Researcher: A phenylalanine in one of this target's helices lies at the heart of the site. The target is a DUF1018 domain-containing protein from Planctomycetota, possibly just one domain of it, and the design is an 80-residue minibinder.

Target: MDSLFPDNAPAGADDLALVAAYGFVGRTLDDLPYTDDFDRLADAYKRSFASRPCPLKTHAEILHRLQGLRKAGKLPRLGRAASPPPVITPEHEALLRALILESLGSTGRRDSLPYTPQFDHLLHLFNHRAALSLAPHDLWRLIARLTKSSTDPEHAPPDARA

Starting binder: GEREEEEEEEEEEEEEELEEEFEELLRILRNVFRIIILDLLEIAADPSRPREERIRALREIRRAKRIYRILLRELREEYS

This is the structural model for those sequences.
């Protein structure tokens, strides 16, 4: 059986449109923010309701709902992201963690960053202070790969980073 | 009897509502599919784009068709 859904089928027209657009684009959720593929996903979703009222969603809201659908087991499994994050130094990684904490109060809320003014500010500050020229997608890939042990260092074993 | 007719009429109305829901969901699925496929076809047909990008778009079209058939089957099973 070639089921794409691990636990549940999508419910309702809104979720079906999102799940279908996600599946047709075929790029993993952690890889989508700030890509043309996500723009295509969002456009297909919004245009699928062209002749009826639907809640208009920003890119941020579409991503947030997709993240919720993934947690609920309603997204097809597409495998690992295709684009690795850029390599940065441990000093730059520590700076990034500090900036996220300053902006959000917690690195656990980092999934709320894409397509927000807070992300744009974070990108500007990080590039400036690290003397880098990261594109938004590259910074997001770095943020998405931060380990949970870095958000709670007193609970993280030292070797968990290996 | 009259109770049997009301119960059968209520079941027919429920069945009709499910068919309307299915048709609406099917329309949405087809719309999303069409929009994505047309975008990929535009890429595949654009000679100003690198050949590798155009070939990738054709592969993505084949993949999207496979996903579409799977989603359609699962939607039909839910409403069968």
């Amino acid at each position: 059986m070639d089921s794409l859904f691990p636990d549940n089928a999508p419910a309702g027209a809104d979720d079906l449109a999102l799940v279908a657009a996600y599946g047709f684009v075929g790029r993993t959720l952690d890889d989508l923010p700030y890509t043309d593929d996500f723009d295509r996903l969002a456009d297909a979703y919004k245009r699928s309701f062209a002749s009826r009222p639907c809640p208009l969603k920003t890119h941020a809201e579409i991503l947030h709902r997709l993240q919720g659908l993934r947690k609920a087991g309603k997204l097809p499994r597409l495998g690992r992201a295709a684009s690795p994050p850029p390599v940065i130094t441990p000093e730059h990684e520590a700076l990034l963690r500090a900036l996220i904490l300053e902006s959000l109060g917690s690195t656990g809320r980092r999934d709320s960053l894409p397509y927000t003014p807070q992300f744009d500010h974070l990108l500007h500050l990080f590039n400036h202070r690290a003397a880098l020229s990261l594109a938004p997608h590259d910074l997001w890939r770095l943020i998405a790969r931060l380990t949970k042990s870095s958000t709670d260092p007193e609970h993280a074993p030292p070797d968990a980073r290996a | 009897g009259e109770r049997e007719e009301e119960e059968e009429e209520e079941e027919e109305e429920e069945e009709e509502e499910l068919e309307e829901e299915f048709e609406e969901l099917l329309r949405i699925l087809r719309n999303v599919f069409r929009i994505i496929i047309l975008d990929l076809l535009e890429i595949a047909a654009d000679p100003s784009r690198p050949r590798e990008e155009r070939i990738r778009a054709l592969r993505e079209i084949r993949r999207a068709k496979r996903i579409y058939r799977i989603l359609l089957r699962e939607l039909r099973e839910e409403y069968s």

How do they meet?

Modeller: Every structure and effect here is a computed expectation, and real binding may differ. Both binder helices close around that residue, the target's Phe24. Helix 1 also runs past the target's Ala13, Ala17, Ala44 and Ser48, while helix 2 reaches its N-terminal Leu4 and Phe5.

Researcher: What does p.Glu74Tyr + p.Glu78Met do in binder helix 2?

Modeller: Predicted affinity falls. Glu74 hydrogen-bonds to the target's Ser3 and Leu4 backbone. Tyrosine trades those bonds for packing and a backbone bond at target Pro6, and Met78 only grazes the target. The exchange apparently doesn't pay, so the starting design stays.

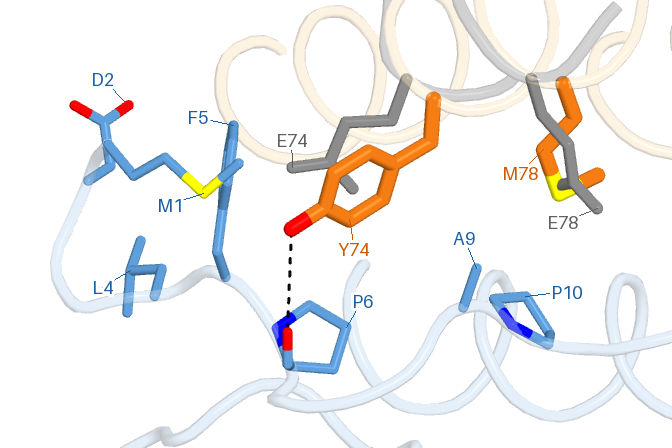
The p.Glu74Tyr + p.Glu78Met edits near target Leu4, Phe5, Pro6 and Ala9, with old side chains gray, new ones orange and target residues blue. Throughout, dashed lines are the polar contacts of just the one model drawn; the description keeps to bonds found in a majority of the models.

Researcher: And p.Asp39Gln + p.Ala64Trp, one in each helix?

Modeller: Computed binding drops steeply, and the mutant has no reliable placement. Originally Asp39 lies against target Arg40, and Ala64 against target Phe24. Tryptophan may be too large for that spot, though the pair can't establish it.

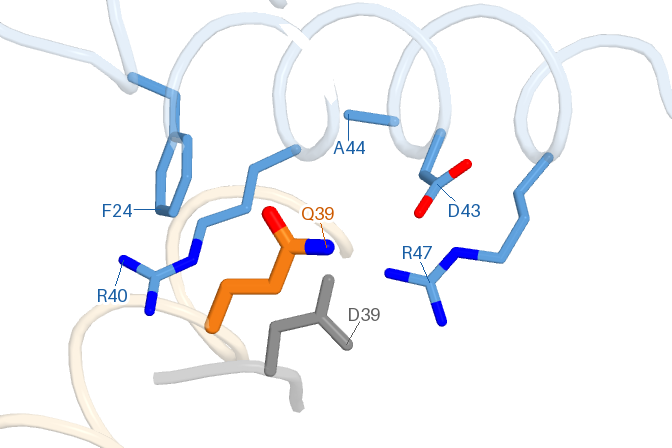
The p.Asp39Gln edit near target Arg40, Asp43 and Arg47.

Researcher: What about p.Ala64Phe + p.Ile70Asn?

Modeller: Predicted affinity falls sharply, again without a dependable complex. Another ring replaces the alanine beside target Phe24, which hints at crowding. Asparagine also removes the hydrophobic side chain that meets target Leu4, so either edit could be responsible.

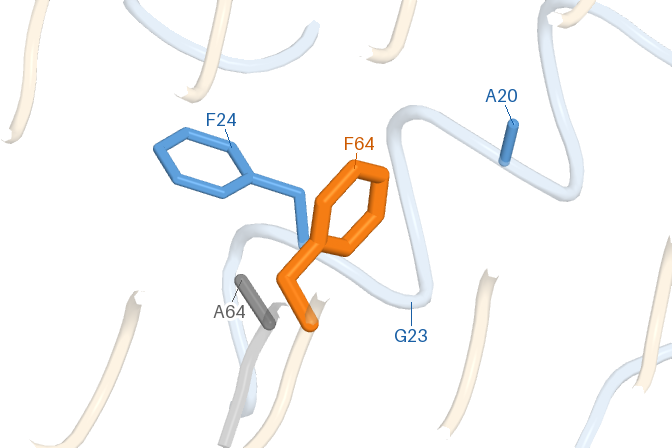
The p.Ala64Phe edit near target Ala20, Gly23 and Phe24.

Researcher: How does p.Arg27Asp + p.Ile70Tyr fare?

Modeller: Predicted affinity rises, making this the best design so far, and both edits carry forward. The binder's Arg27 has no lasting partner, whereas aspartate forms a salt bridge with target Arg52. Position 70 moves from target Leu4 to Phe5 and Pro6, where tyrosine offers both a ring to pack and a hydrogen bond to the Pro6 backbone. Either could contribute.

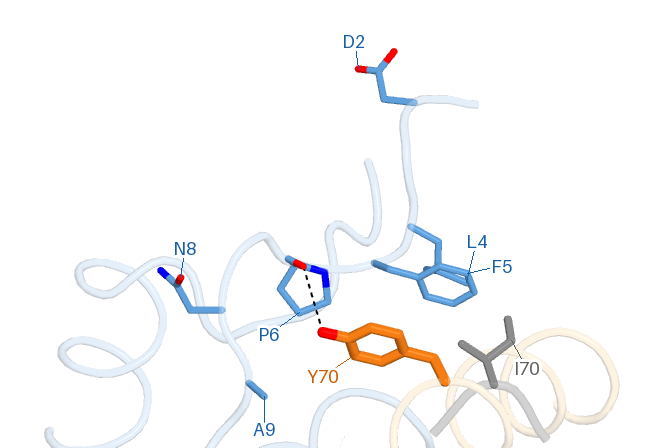
The p.Ile70Tyr edit near target Leu4, Phe5 and Pro6.

Researcher: On that background, what comes of p.Phe33His + p.Ile36Thr in helix 1?

Modeller: Computed binding goes far down. Both positions still touch target Phe24, but Thr36 no longer reaches target Val25 and Ala44, and binder Leu29 slips off the ring. Smaller, more polar side chains probably cover this hydrophobic patch poorly.

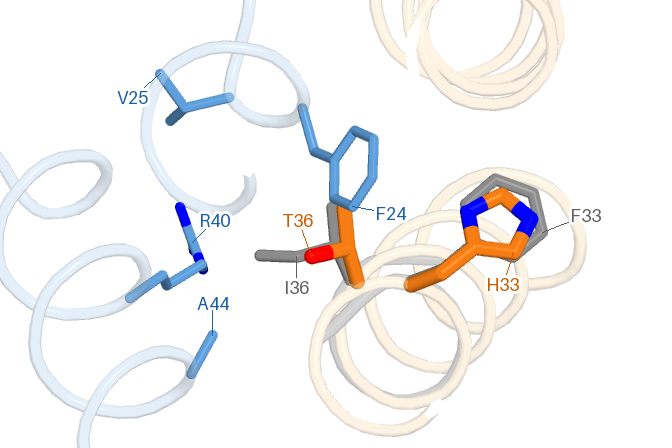
The p.Phe33His + p.Ile36Thr edits near target Phe24, Val25 and Ala44.

Researcher: And p.Asp39Phe + p.Glu74Lys?

Modeller: Predicted affinity is essentially unchanged, so neither is kept. Asp39, by now salt-bridged to target Arg40, gives way to a ring that packs against the same arginine. Position 74 touches target Ala9 with either charge. Neither acid seems essential.

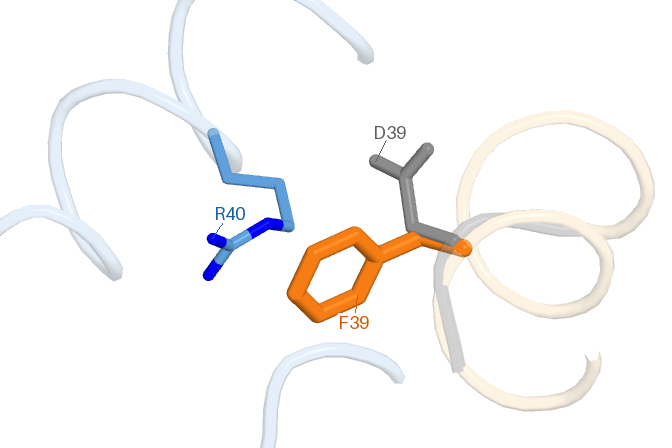
The p.Asp39Phe edit beside target Arg40.

Researcher: What happens with p.Glu24Gln + p.Asn31Met in helix 1?

Modeller: There is a large fall in predicted affinity. Methionine still touches target Ser48 but lacks asparagine's hydrogen bond to its backbone. The binder's Gln24 leaves target Arg52 for Pro10, and Asp27 loses its salt bridge too. Both polar attachments go together, so I can't rank their importance.

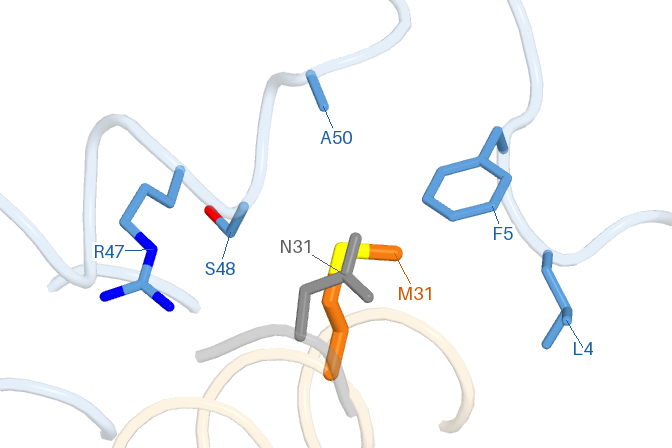
The p.Asn31Met edit near target Arg47, Ser48 and Ala50.

Researcher: How about p.Ile36Tyr + p.Glu60Met?

Modeller: Computed binding holds about level, and the best design so far stands. Tyr36 retains isoleucine's packing on target Phe24, Val25 and Ala44, adding Arg40 and a bond to the Phe24 backbone. Met60, like the glutamate, hardly meets the target. Losses elsewhere, including binder Leu29 against target Phe24, may offset the gains.

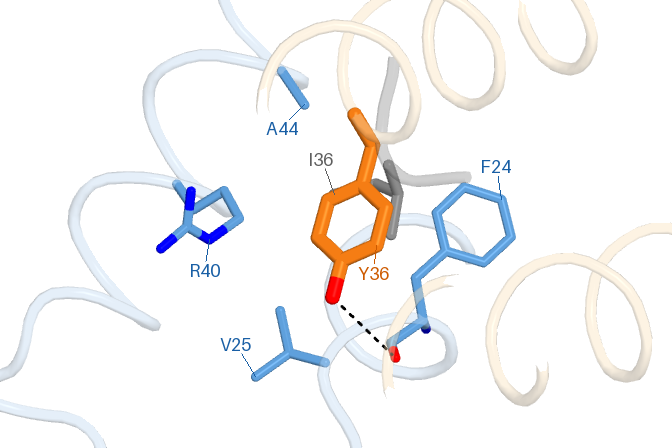
The p.Ile36Tyr edit near target Phe24, Val25, Arg40 and Ala44.

Researcher: What of p.Ile67Leu + p.Glu78Ile in helix 2?

Modeller: Predicted affinity falls. Leucine meets the same target residues as isoleucine, Leu4, Gly23, Phe24 and Pro76, while Ile78 merely brushes target Ala9. Binder Arg63 loses its bond to the target's Gly26 backbone, but the contacts offer no clear explanation.

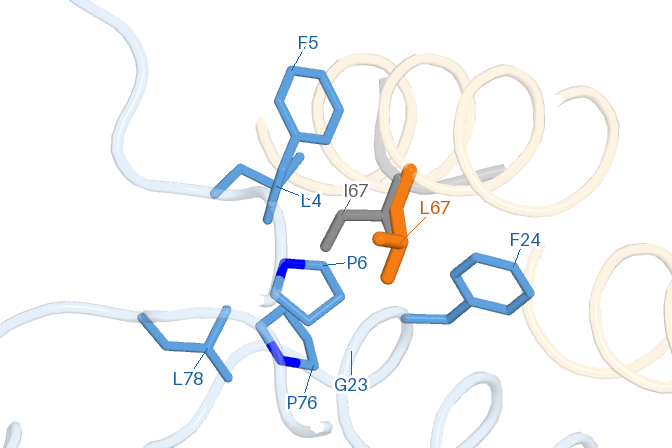
The p.Ile67Leu edit among target Leu4, Gly23, Phe24 and Pro76.

Researcher: And p.Leu25Trp + p.Arg63Tyr?

Modeller: Computed binding plunges, leaving no trustworthy arrangement. The binder's Leu25 normally rests on target Ala13 and Leu16, and Arg63 touches target Leu4 and bonds to the Gly26 backbone. Either rigid ring might fit badly, but that is conjecture.

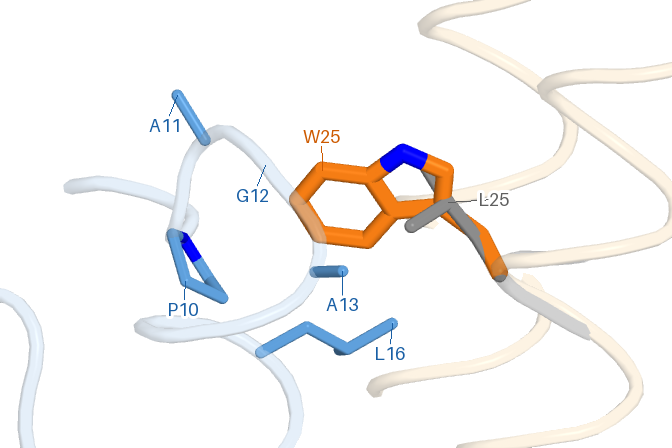
The p.Leu25Trp edit, overlaid on the earlier design's pose, near target Ala13 and Leu16.

Researcher: What does p.Asn31His + p.Glu78Met give?

Modeller: Predicted affinity falls a long way. Histidine bonds to the backbone of target Arg47 instead of Ser48, and Met78 gains contact with target Ala9. The binder shifts, losing its hold on target Arg52 and Phe49. Asparagine's particular reach may help keep helix 1 in register.

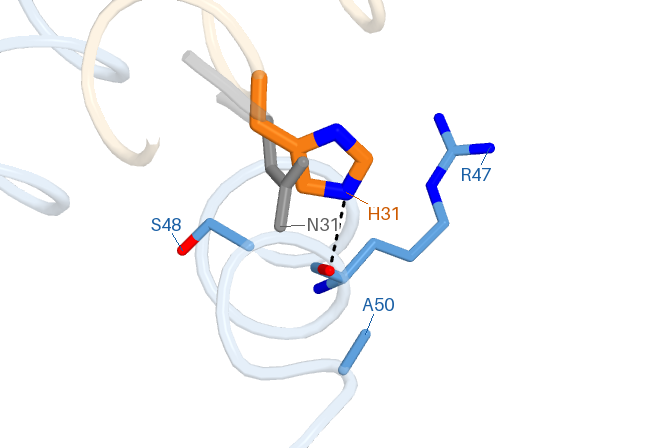
The p.Asn31His edit near target Arg47, Ser48 and Ala50.

Researcher: And p.Ile36Thr + p.Asp39Asn?

Modeller: Computed binding goes down. Asn39 exchanges the salt bridge with target Arg40 for packing there and hydrogen bonds to target Asp43 and Arg47. Thr36 again loses target Val25 and Ala44. Both threonine mutants do worse, suggesting that position 36 needs more hydrophobic bulk.

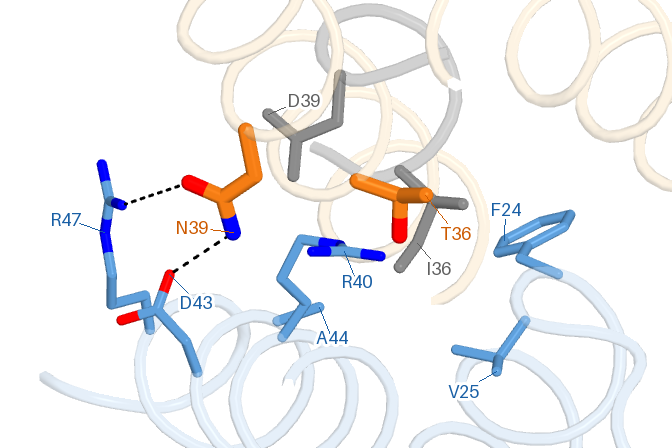
The p.Ile36Thr + p.Asp39Asn edits near target Val25, Arg40, Asp43, Ala44 and Arg47.

Researcher: How does p.Phe33Gln + p.Glu60Gln turn out?

Modeller: Predicted affinity falls. Gln60 turns a faint contact with target Val25 into a hydrogen bond to its backbone. Gln33 still touches target Phe24, but probably makes a poorer partner than another aromatic ring. The binder's acids also let go of target Arg52.

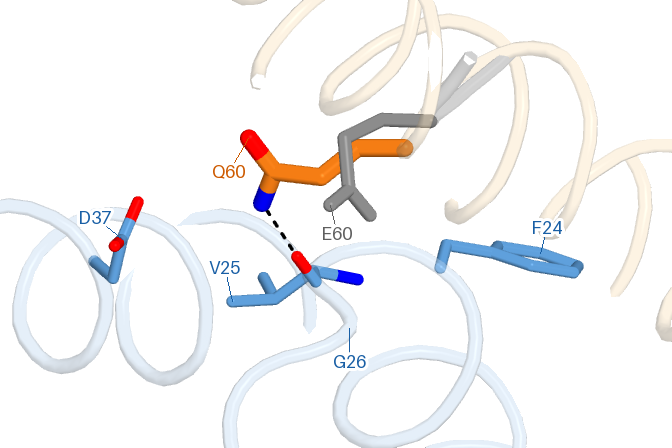
The p.Glu60Gln edit near target Val25, Gly26 and Asp37.

Researcher: What about p.Leu29Lys + p.Tyr70Trp?

Modeller: Computed binding goes down heavily. Leu29 packs against target Phe24, which the charged lysine scarcely reaches. Trp70 abandons target Phe5 and Pro6, backbone bond included, for Pro76, and helix 2 loses contacts with target Leu4. Both the central patch and the N-terminal loop appear to suffer.

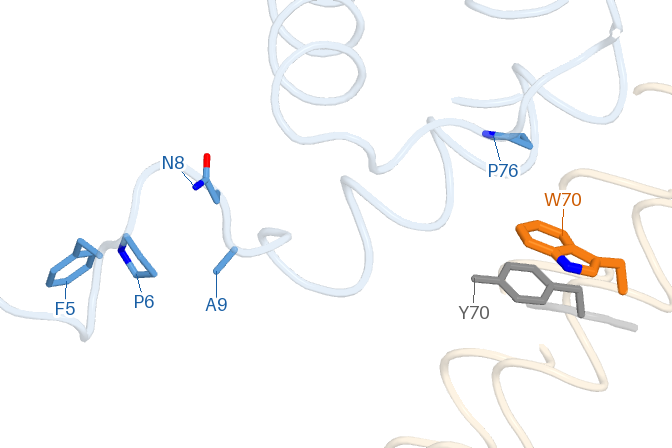
The p.Tyr70Trp edit near target Phe5, Pro6 and Pro76.

Researcher: And p.Leu25Ile + p.Tyr70Leu?

Modeller: Predicted affinity drops markedly. The binder's Ile25 keeps target Leu16 but loses Ala13. Leu70, whose side chain cannot hydrogen-bond, leaves target Phe5 and Pro6 for Leu4. The binder also moves, breaking its links to target Arg52. Tyrosine seems to suit this loop, although no mutant changes it alone.

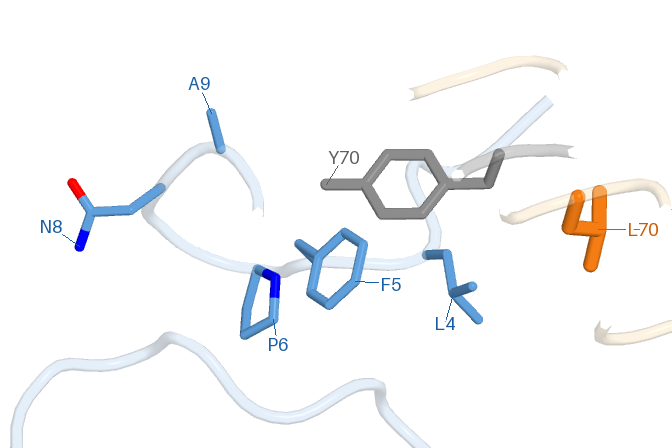
The p.Tyr70Leu edit near target Leu4, Phe5 and Pro6.

Researcher: What follows from p.Leu71Val + p.Glu74Ile in helix 2?

Modeller: A steep fall in computed binding. Leu71 spans target Pro10 and Ala20, while the shorter valine touches Phe5 instead, and binder Ala64 comes away from target Phe24. Position 74 stays on target Ala9, so leucine's lost reach is the likelier cause.

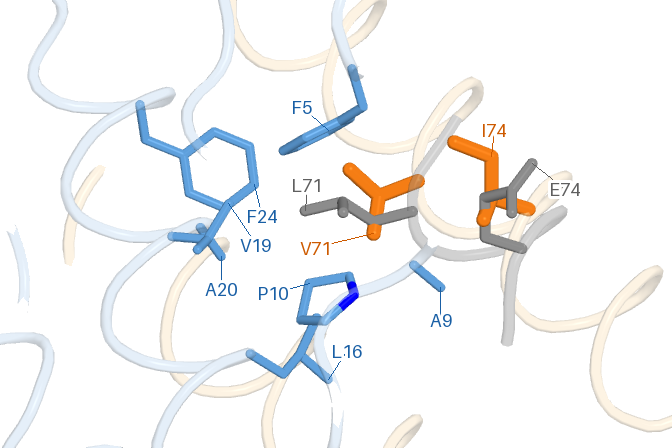
The p.Leu71Val + p.Glu74Ile edits near target Phe5, Ala9, Pro10 and Ala20.

Researcher: And p.Asn31Leu + p.Ala64Trp?

Modeller: Predicted affinity falls drastically, and no convincing complex emerges. Leucine cannot make asparagine's bond to the target's Ser48 backbone, and tryptophan again puts bulk beside target Phe24. Every mutant with a ring at 64 fails to settle, whatever edit accompanies it, which supports the idea of crowding.

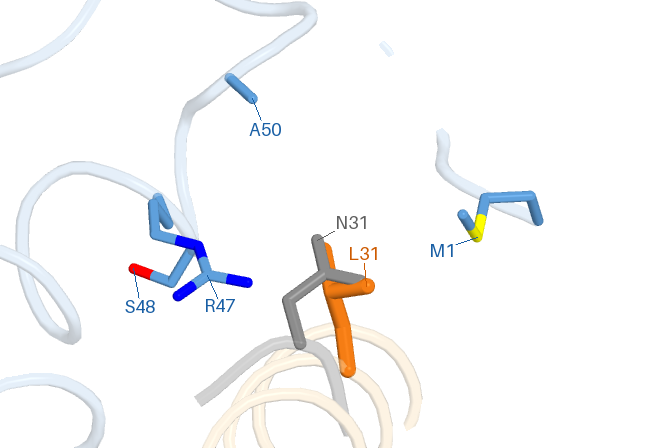
The p.Asn31Leu edit near target Arg47, Ser48 and Ala50.

Researcher: What does p.Glu60Arg + p.Arg63Gln do in helix 2?

Modeller: Computed binding goes up, and both edits are kept. Where glutamate only skims target Val25, Arg60 bonds to its backbone and forms a salt bridge with target Asp37, despite the like charge of target Arg27 nearby. Gln63 stays on target Leu4 but gives up the Gly26 backbone bond. The new charge pairing is a plausible reason, though the edits aren't tested separately.

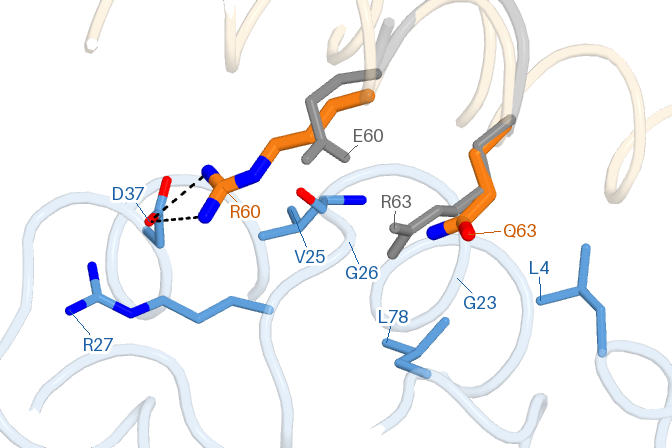
The p.Glu60Arg + p.Arg63Gln edits near target Leu4, Val25, Gly26, Arg27 and Asp37.

Researcher: Which design is best overall?

Modeller: That one, which carries p.Arg27Asp + p.Glu60Arg + p.Arg63Gln + p.Ile70Tyr. Its predicted affinity is far above the start's, and its interface is modelled with confidence.

Final binder: GEREEEEEEEEEEEEEELEEEFEELLDILRNVFRIIILDLLEIAADPSRPREERIRALRRIRQAKRIYRYLLRELREEYS

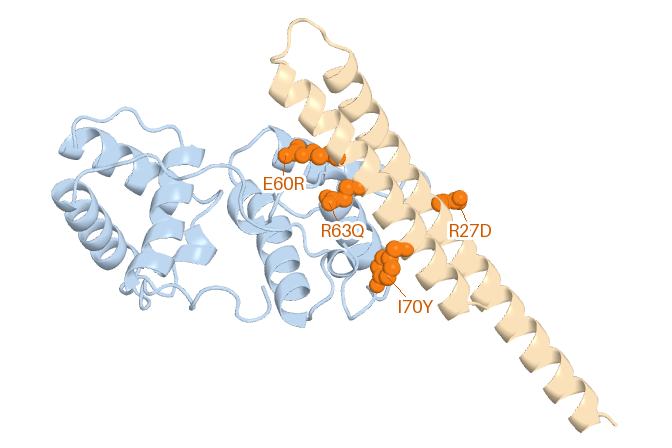
The whole final complex, with the target pale blue, the binder pale orange and the side chains that differ from the start as orange spheres.

Researcher: So what does this target want from a binder?

Modeller: The predictions favor a hydrophobic collar around target Phe24, made of binder Leu29, Val32, Phe33, Ile36, Ile67 and Tyr68, with a small alanine at 64. Binder Leu25, Ile28, Ile35 and Leu71 extend it over the target's alanine-rich surface. Tyrosine also appears tolerated at 36.

Around that core, they favor binder Asn31 bonding to the target's Ser48 backbone, Tyr70 lying along target Phe5 and Pro6, and Arg60 facing target Asp37, accompanied by Gln63. Acidic side chains suit the approach to target Arg52, although in the final model it is binder Glu24, rather than Asp27, that holds the salt bridge. Binder positions 39 and 74 look more permissive.

They disfavor rings at binder position 64, polar replacements at 29 and 33, shorter side chains at 36 and 71, and the substitutions tried for Leu25, Asn31 and Tyr70. Since the edits all come in pairs, each of these preferences remains an inference.